User: The target is a glyoxalase-like domain protein from Bacillota, possibly one domain of a longer chain, and the binder is a 68-residue minibinder.

Target sequence: MILVKQLTPNLMVNNVNETVNFYQNTLGFELVMSVPQEGIFNWAMVQWGQVSLMFQERENIIAEYPRLKDTPLGGGLTFYIKVDDVNSLYKKINQQVNIVFDLHNTFYGGTEFAIEDINGFILTFAGDNEANV

Starting binder: SPEEFPLETLPMGVVASAAIQLLDAWRANGRSIKSQVFPANEDQVIKAEVDDKGRVTVKLIRKEDAGQ

Computed backbone of the complex, before any changes:
Amino acid sequence: MILVKQLTPNLMVNNVNETVNFYQNTLGFELVMSVPQEGIFNWAMVQWGQVSLMFQERENIIAEYPRLKDTPLGGGLTFYIKVDDVNSLYKKINQQVNIVFDLHNTFYGGTEFAIEDINGFILTFAGDNEANV
Amino acid sequence: SPEEFPLETLPMGVVASAAIQLLDAWRANGRSIKSQVFPANEDQVIKAEVDDKGRVTVKLIRKEDAGQ
């Protein structure tokens, strides 16, 4: 049996340092690693709980995967991120981010909101319906 | 101290794999495992370390130096 262990998206971005700053200082991710360790990053990894994301500078990743040269940033995918207290996350960050879909209850019993990051990637943060008491 | 080589000579997937594996071991063992060695290529290994906050640092070194 083949067991799949983990998926870690690697996002093409214009500026890795600025992207890390947004994810760390605005959203709440922690910088786990960067290359180089100091200065201008070509690549970085951030983590929050069980969620890891990577960012790679556009020209750097195109050198590895030339087919990406015509791919717009933020296009073609969105992220759905489960959190255990989506209401508290919303209250913490909503005035600091570009809200795409405001906090709302879903027909399938959840509560969620969506943001657009500084590169155009859409992130939906979702919690189970915990009753808004 | 072992000679360190530029990490930029490795695919970022290799570097990411080492960091993720160390972080998984660190969390699974009550944060007691703080260092691991991973293959990088024929002659070199990645020596990875994690601090108390979960920040990973790595060095690219010769295999012969990994036992120091």

What does the site look like?

Reply: It is mostly a face of the target's strands, with hydrophobic V32, M33, V35, W43, M45 and M54, bordered by polar residues such as Q6, T8, Q37, Q47 and E64. The binder meets it with its first helix, the preceding loop and its third strand. Every structure and outcome here is computed, not measured. Each mutant is compared with the baseline, the best design so far.

User: The binder's loop residue E8 rests against target V35. Does E8D make a better or a worse binder?

Reply: Neither; predicted binding stays comparable. The shorter aspartate keeps the charge but has no lasting contact with the target, which suggests that this touch on V35 is worth little. E8 stays.

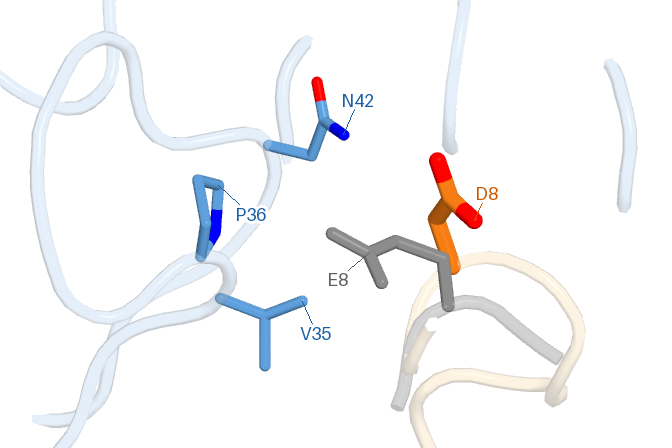
E8D near target V35, P36 and N42, with the old side chain in gray, the new one in orange and target residues in blue. Only one of the repeated predictions is pictured each time, with dashes for its possible hydrogen bonds; a bond that most other predictions lack is treated as absent in the text.

User: Its neighbor L7 also leans on target V35. Rate the swap L7A.

Reply: Neutral, by the prediction. Alanine only grazes target M33 and V35. Trimming a well-buried leucine is usually costly, so this one probably lies at the margin of the interface. The baseline is unchanged.

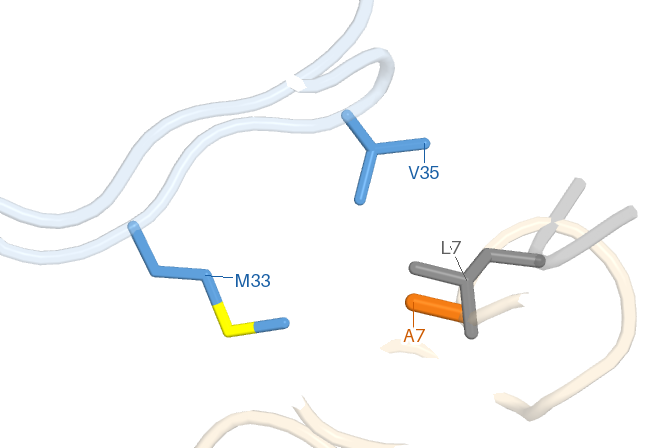
L7A beside target M33 and V35.

User: Q21, in the binder's first helix, makes no regular contact with the target. Would Q21K make binding worse or better?

Reply: Neither, as modelled. Lysine finds no partner on the target either, so its positive charge apparently has nothing to act on. Q21 remains.

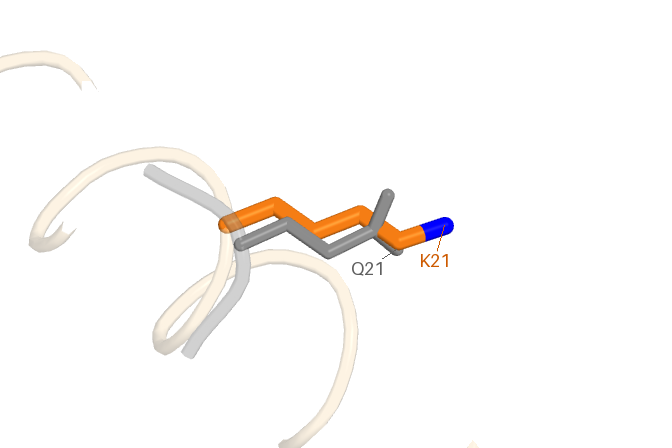
Q21K, with no target residue near enough to draw.

User: In the same helix, I20 packs against target T8 and M45. Claim: the I20F mutant beats the baseline. Agree or disagree?

Reply: Disagree; it is predicted to be about equal. The ring keeps both contacts and reaches target Q6 and S52, while binder L23 loses touch with target V32. The extra bulk may simply trade one contact for others, and it is not adopted.

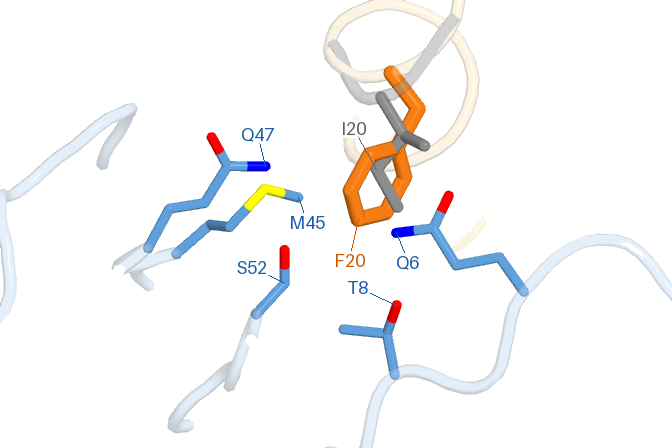
I20F among target Q6, T8, M45, Q47 and S52.

User: Back to binder E8, which lies on target V35. Is E8W tolerated without loss of affinity?

Reply: Yes, with predicted affinity about unchanged. Despite its large surface, tryptophan settles nowhere on the target. With aspartate also neutral, this position seems to care little about size or charge. E8 is kept.

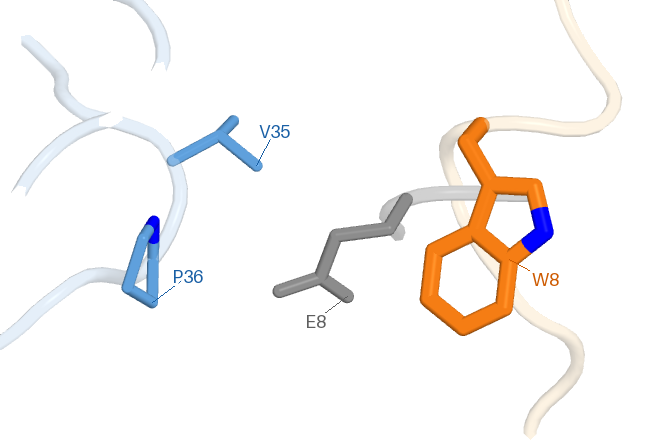
E8W near target V35 and P36.

User: P11, in the binder's loop just before the helix, only brushes target E64. Is the P11V mutant better or worse?

Reply: Neither; the two are computed to be comparable. Valine brushes the same glutamate just as lightly, and proline's rigid ring does not seem essential here. The baseline holds.

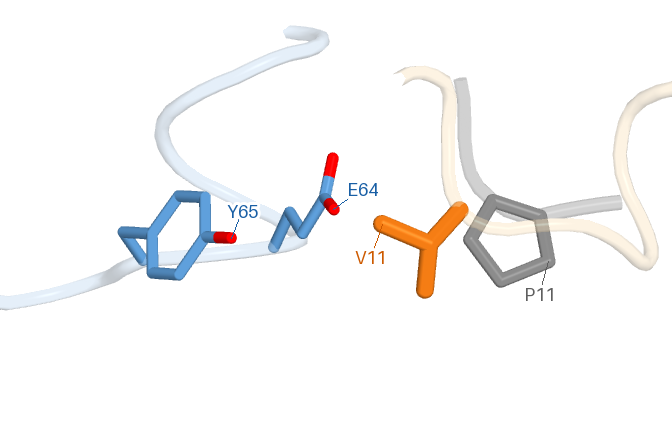
P11V next to target E64 and Y65.

User: E49, on the binder's second strand, has no steady partner on the target. How do you rate E49T?

Reply: Most likely neutral, going by the prediction. Threonine stays clear of the target too. Elsewhere, binder T57 gains a hydrogen bond to target Q37 and binder I20 slips off target T8, with no evident net effect. E49 stays.

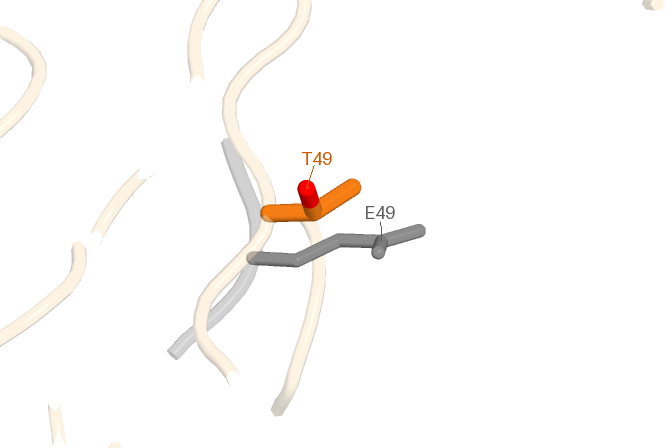
E49T, with no target residue close enough to show.

User: Helix residue A19 of the binder lightly touches target M33 and M45. Would A19R weaken or strengthen binding?

Reply: Neither is expected. Arginine lies against target V32, M33 and M45, presumably using its long hydrocarbon stem. But binder I20 loses target T8 and M45, and binder L23 loses target V32. The newcomer seems to displace its neighbors' packing instead of adding to it, and A19 is retained.

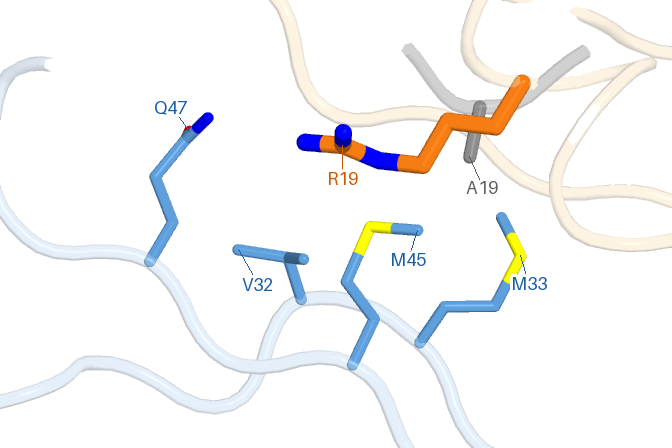
A19R against target V32, M33, M45 and Q47.

User: The binder's loop residue T9 makes no lasting target contact. Claim: T9G improves on the baseline.

Reply: Disagree; predicted binding is much the same. Glycine makes no contact either, and binder I20 again parts from target T8. The loop appears to tolerate the added flexibility. T9 stays.

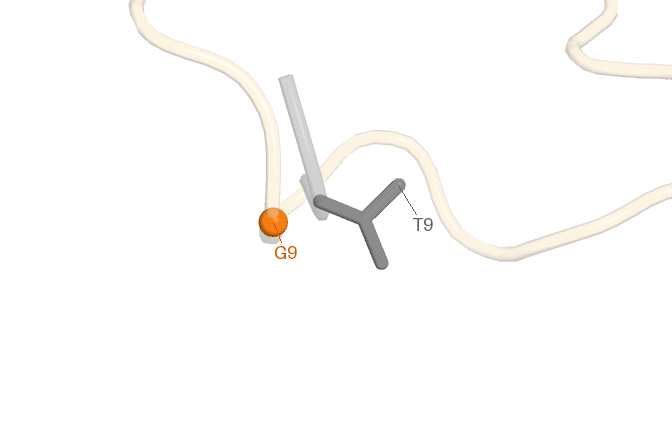
T9G, with no target residue within drawing range.

User: V56, on the binder's third strand, forms a backbone-to-backbone hydrogen bond with target V32. Is V56L tolerated?

Reply: Yes, and predicted affinity even improves. Leucine keeps that bond and packs its side chain on target V32 and M33, while the backbone of binder V58 gains a hydrogen bond to target Q37. The longer reach plausibly adds hydrophobic cover beside the paired strands. V56L enters the baseline.

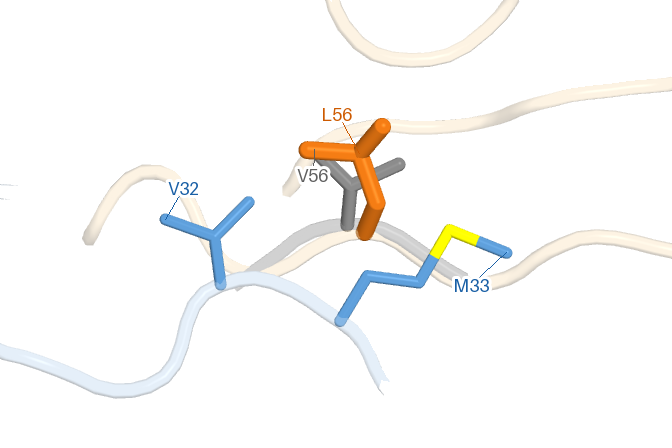
V56L alongside target V32 and M33.

User: V15, in the binder's helix, sits against target M33 and W43. Does V15A give a better or a worse binder?

Reply: A worse one, in the prediction. The mutant has no reliable modelled placement on the target, so its contacts cannot be read. A reasonable inference is that valine's two methyl groups fill a hydrophobic space that alanine leaves empty. V15 stays.

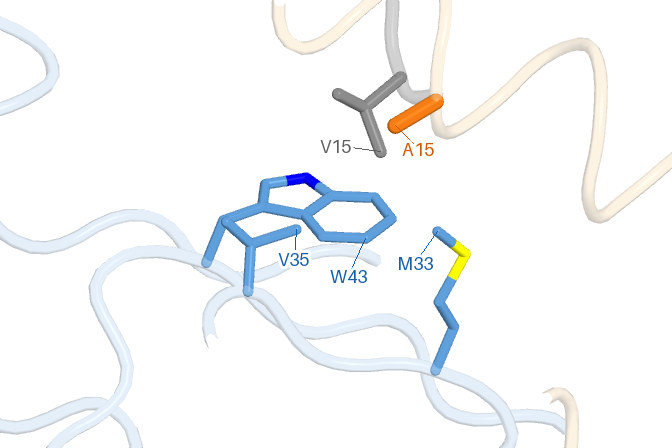
V15A with target M33, V35 and W43.

User: Binder I20 packs on target T8 and M45 in this baseline. Rate I20N.

Reply: Predicted to be neutral. Asparagine gives up M45 but still rests on T8 and hydrogen-bonds to target Q6 and T8. Binder P11 now packs on target E64, and the backbone of binder G13 bonds to it, while binder V58 loses its bond to target Q37. Isoleucine, phenylalanine and asparagine all serve, perhaps because this spot borders both polar and hydrophobic surface. I20 is kept.

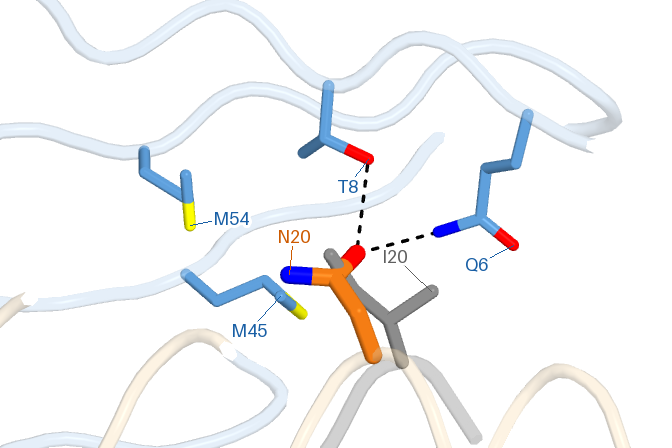
I20N near target Q6, T8, M45 and M54.

User: G13, near the start of the binder's helix, just grazes target E64. Would G13R make binding worse or better?

Reply: Better, as computed. Arginine forms a salt bridge with target E64, and its backbone hydrogen-bonds to the same residue. Binder P11 also packs on that glutamate and binder D24 bonds to target Q6, though the bond from binder V58 to target Q37 goes. The I20N mutant has a similar backbone bond to E64 without improving, so the charge pair is the likelier cause, perhaps helped by arginine's greater preference for helices. G13R joins V56L in the baseline.

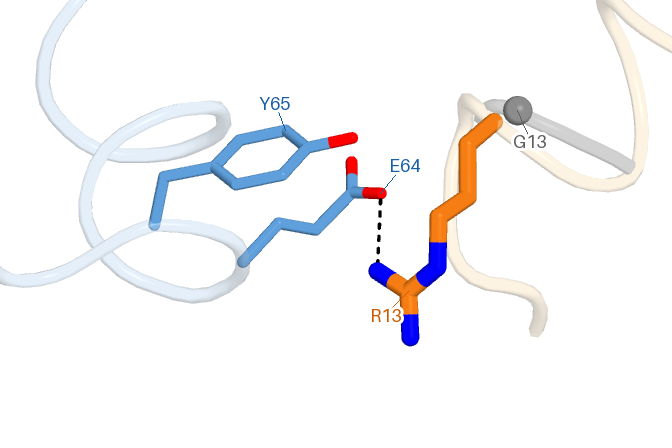
G13R beside target E64 and Y65.

User: Return to binder V15, packed on target M33 and W43. Claim: the V15T mutant outdoes the baseline.

Reply: Disagree; it is predicted to bind worse. Threonine barely reaches target M33 and V35 and no longer packs on W43, and binder E8 comes away from target V35 and P36. Threonine has nearly valine's shape, with a hydroxyl replacing one methyl. Taken with V15A, this suggests the position needs both bulk and a nonpolar surface. V15 remains.

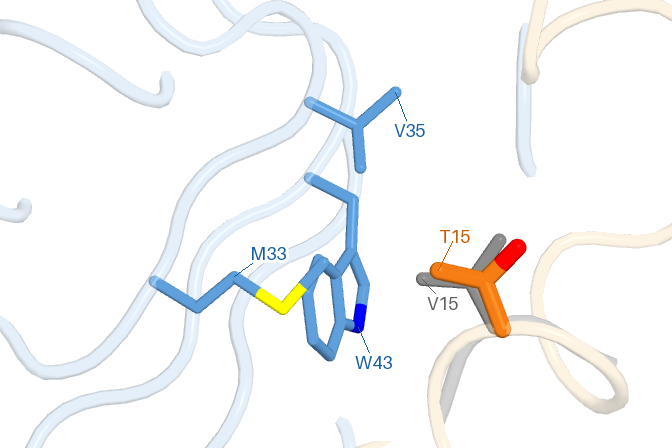
V15T facing target M33, V35 and W43.

User: V58, on the binder's third strand, packs against target M33. Is V58M tolerated without loss of affinity?

Reply: Yes, and modelled affinity rises. Methionine still packs on M33, the backbone bond to target Q37 returns, and binder V15 gains contact with target V35. The longer, flexible side chain may let strand and helix settle more snugly, though valine can also make that Q37 bond, so the contacts explain the gain only in part. V58M is carried forward.

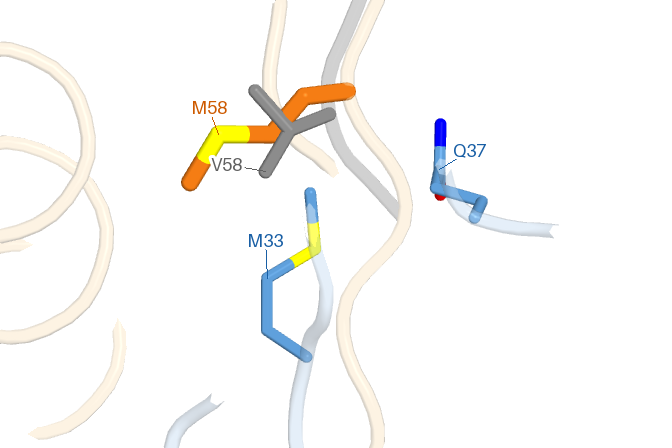
V58M near target M33 and Q37.

User: Q36, on the binder's first strand, has no regular contact with the target. Is Q36M better or worse?

Reply: Neither; the prediction is comparable. Methionine also stays out of the interface, where a more hydrophobic side chain presumably has nothing on the target to cover. Q36 stays.

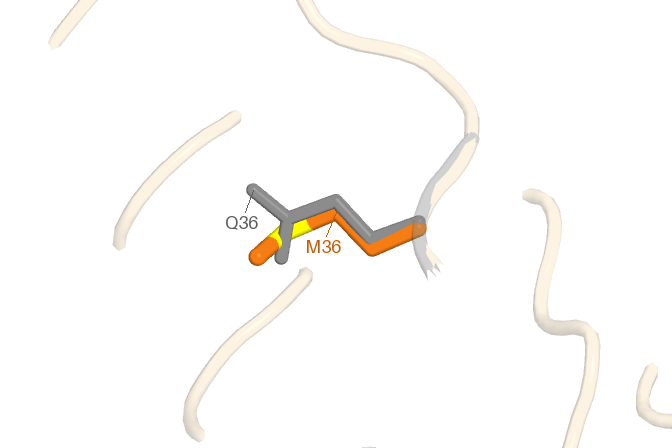
Q36M, with no target residue nearby to draw.

User: Binder L56 pairs its backbone with target V32 and packs on V32 and M33. Rate the reversal L56V in the present baseline.

Reply: Neutral, as far as the prediction goes. Valine keeps the backbone bond and packs on M33, but not on V32. Binder V15 shifts from target V35 to M33, and binder M58 loses its bond to target Q37. Leucine's earlier advantage thus seems to depend on context: with R13 and M58 present, the extra reach may no longer be needed. The baseline keeps L56.

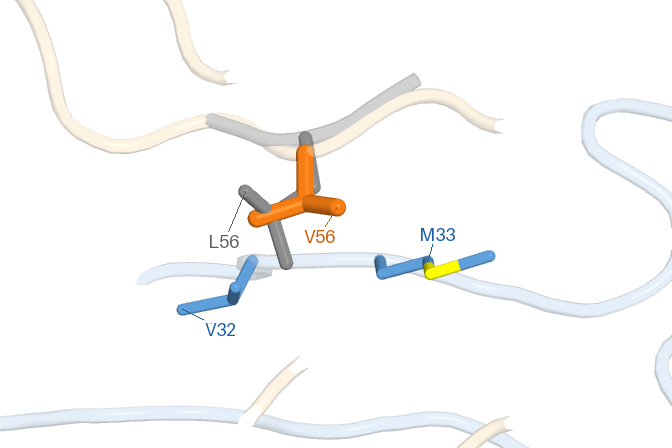
L56V next to target V32 and M33.

User: A16, in the binder's helix, nestles against target W43 and M54. Would A16E hurt or help?

Reply: It is expected to hurt. Glutamate still touches both and adds a hydrogen bond to target N10, while binder L56 stops packing on target V32. Pressing a larger, charged group against hydrophobic surface probably costs more than the new bond repays, although this swap cannot separate size from charge. A16 stays.

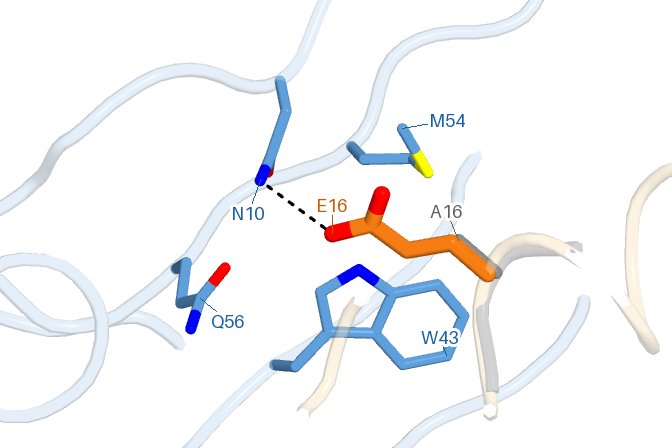
A16E among target N10, W43, M54 and Q56.

User: The binder has its own E64, in a loop near its C-terminus, with no steady target contact. Claim: E64S there makes a better binder than the baseline.

Reply: Disagree; they are predicted to be about equal. Serine makes no contact either, so removing this charge seems to matter little to the interface. The baseline stands.

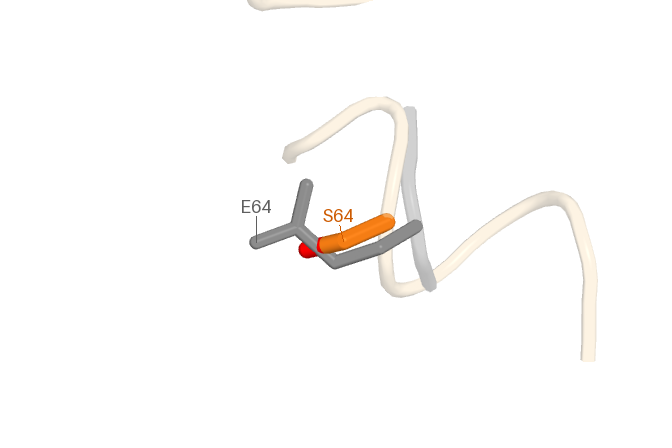
The binder swap E64S, with no target residue close enough to appear.

User: Which design comes out best overall?

Reply: The one carrying G13R, V56L and V58M. It is predicted to bind far better than the starting design, with a confidently modelled interface.

Final binder: SPEEFPLETLPMRVVASAAIQLLDAWRANGRSIKSQVFPANEDQVIKAEVDDKGRLTMKLIRKEDAGQ

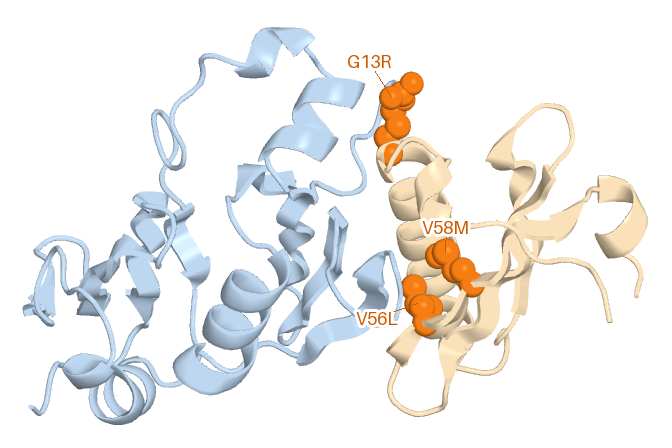
The final complex, with the target in pale blue, the binder in pale orange and the side chains that differ from the start as orange spheres.

User: What does this target want from a binder?

Reply: The predictions favor a helix with close-fitting nonpolar side chains on the target's hydrophobic face. Binder V15 lies on target V35 and W43, and the small A16 on target W43 and M54. Binder M12, A19, I20 and L23 extend the packing, and R27 hydrogen-bonds to target Q47, though M12, L23 and R27 are untested by any swap.

Beside the helix, they favor a strand that pairs its backbone with target V32 and covers target M33 with hydrophobic side chains: methionine at binder position 58 and leucine at 56, where valine does about as well in the final setting. At the rim, they favor arginine at binder position 13, opposite the negative charge of target E64.

The swaps to avoid, by these predictions, are those that shrink position 15, make it polar, or put a larger, charged residue at 16. Extra bulk at binder positions 19 and 20 only rearranges contacts, and the swaps tried in the leading loop or away from the interface leave predicted binding about where it is.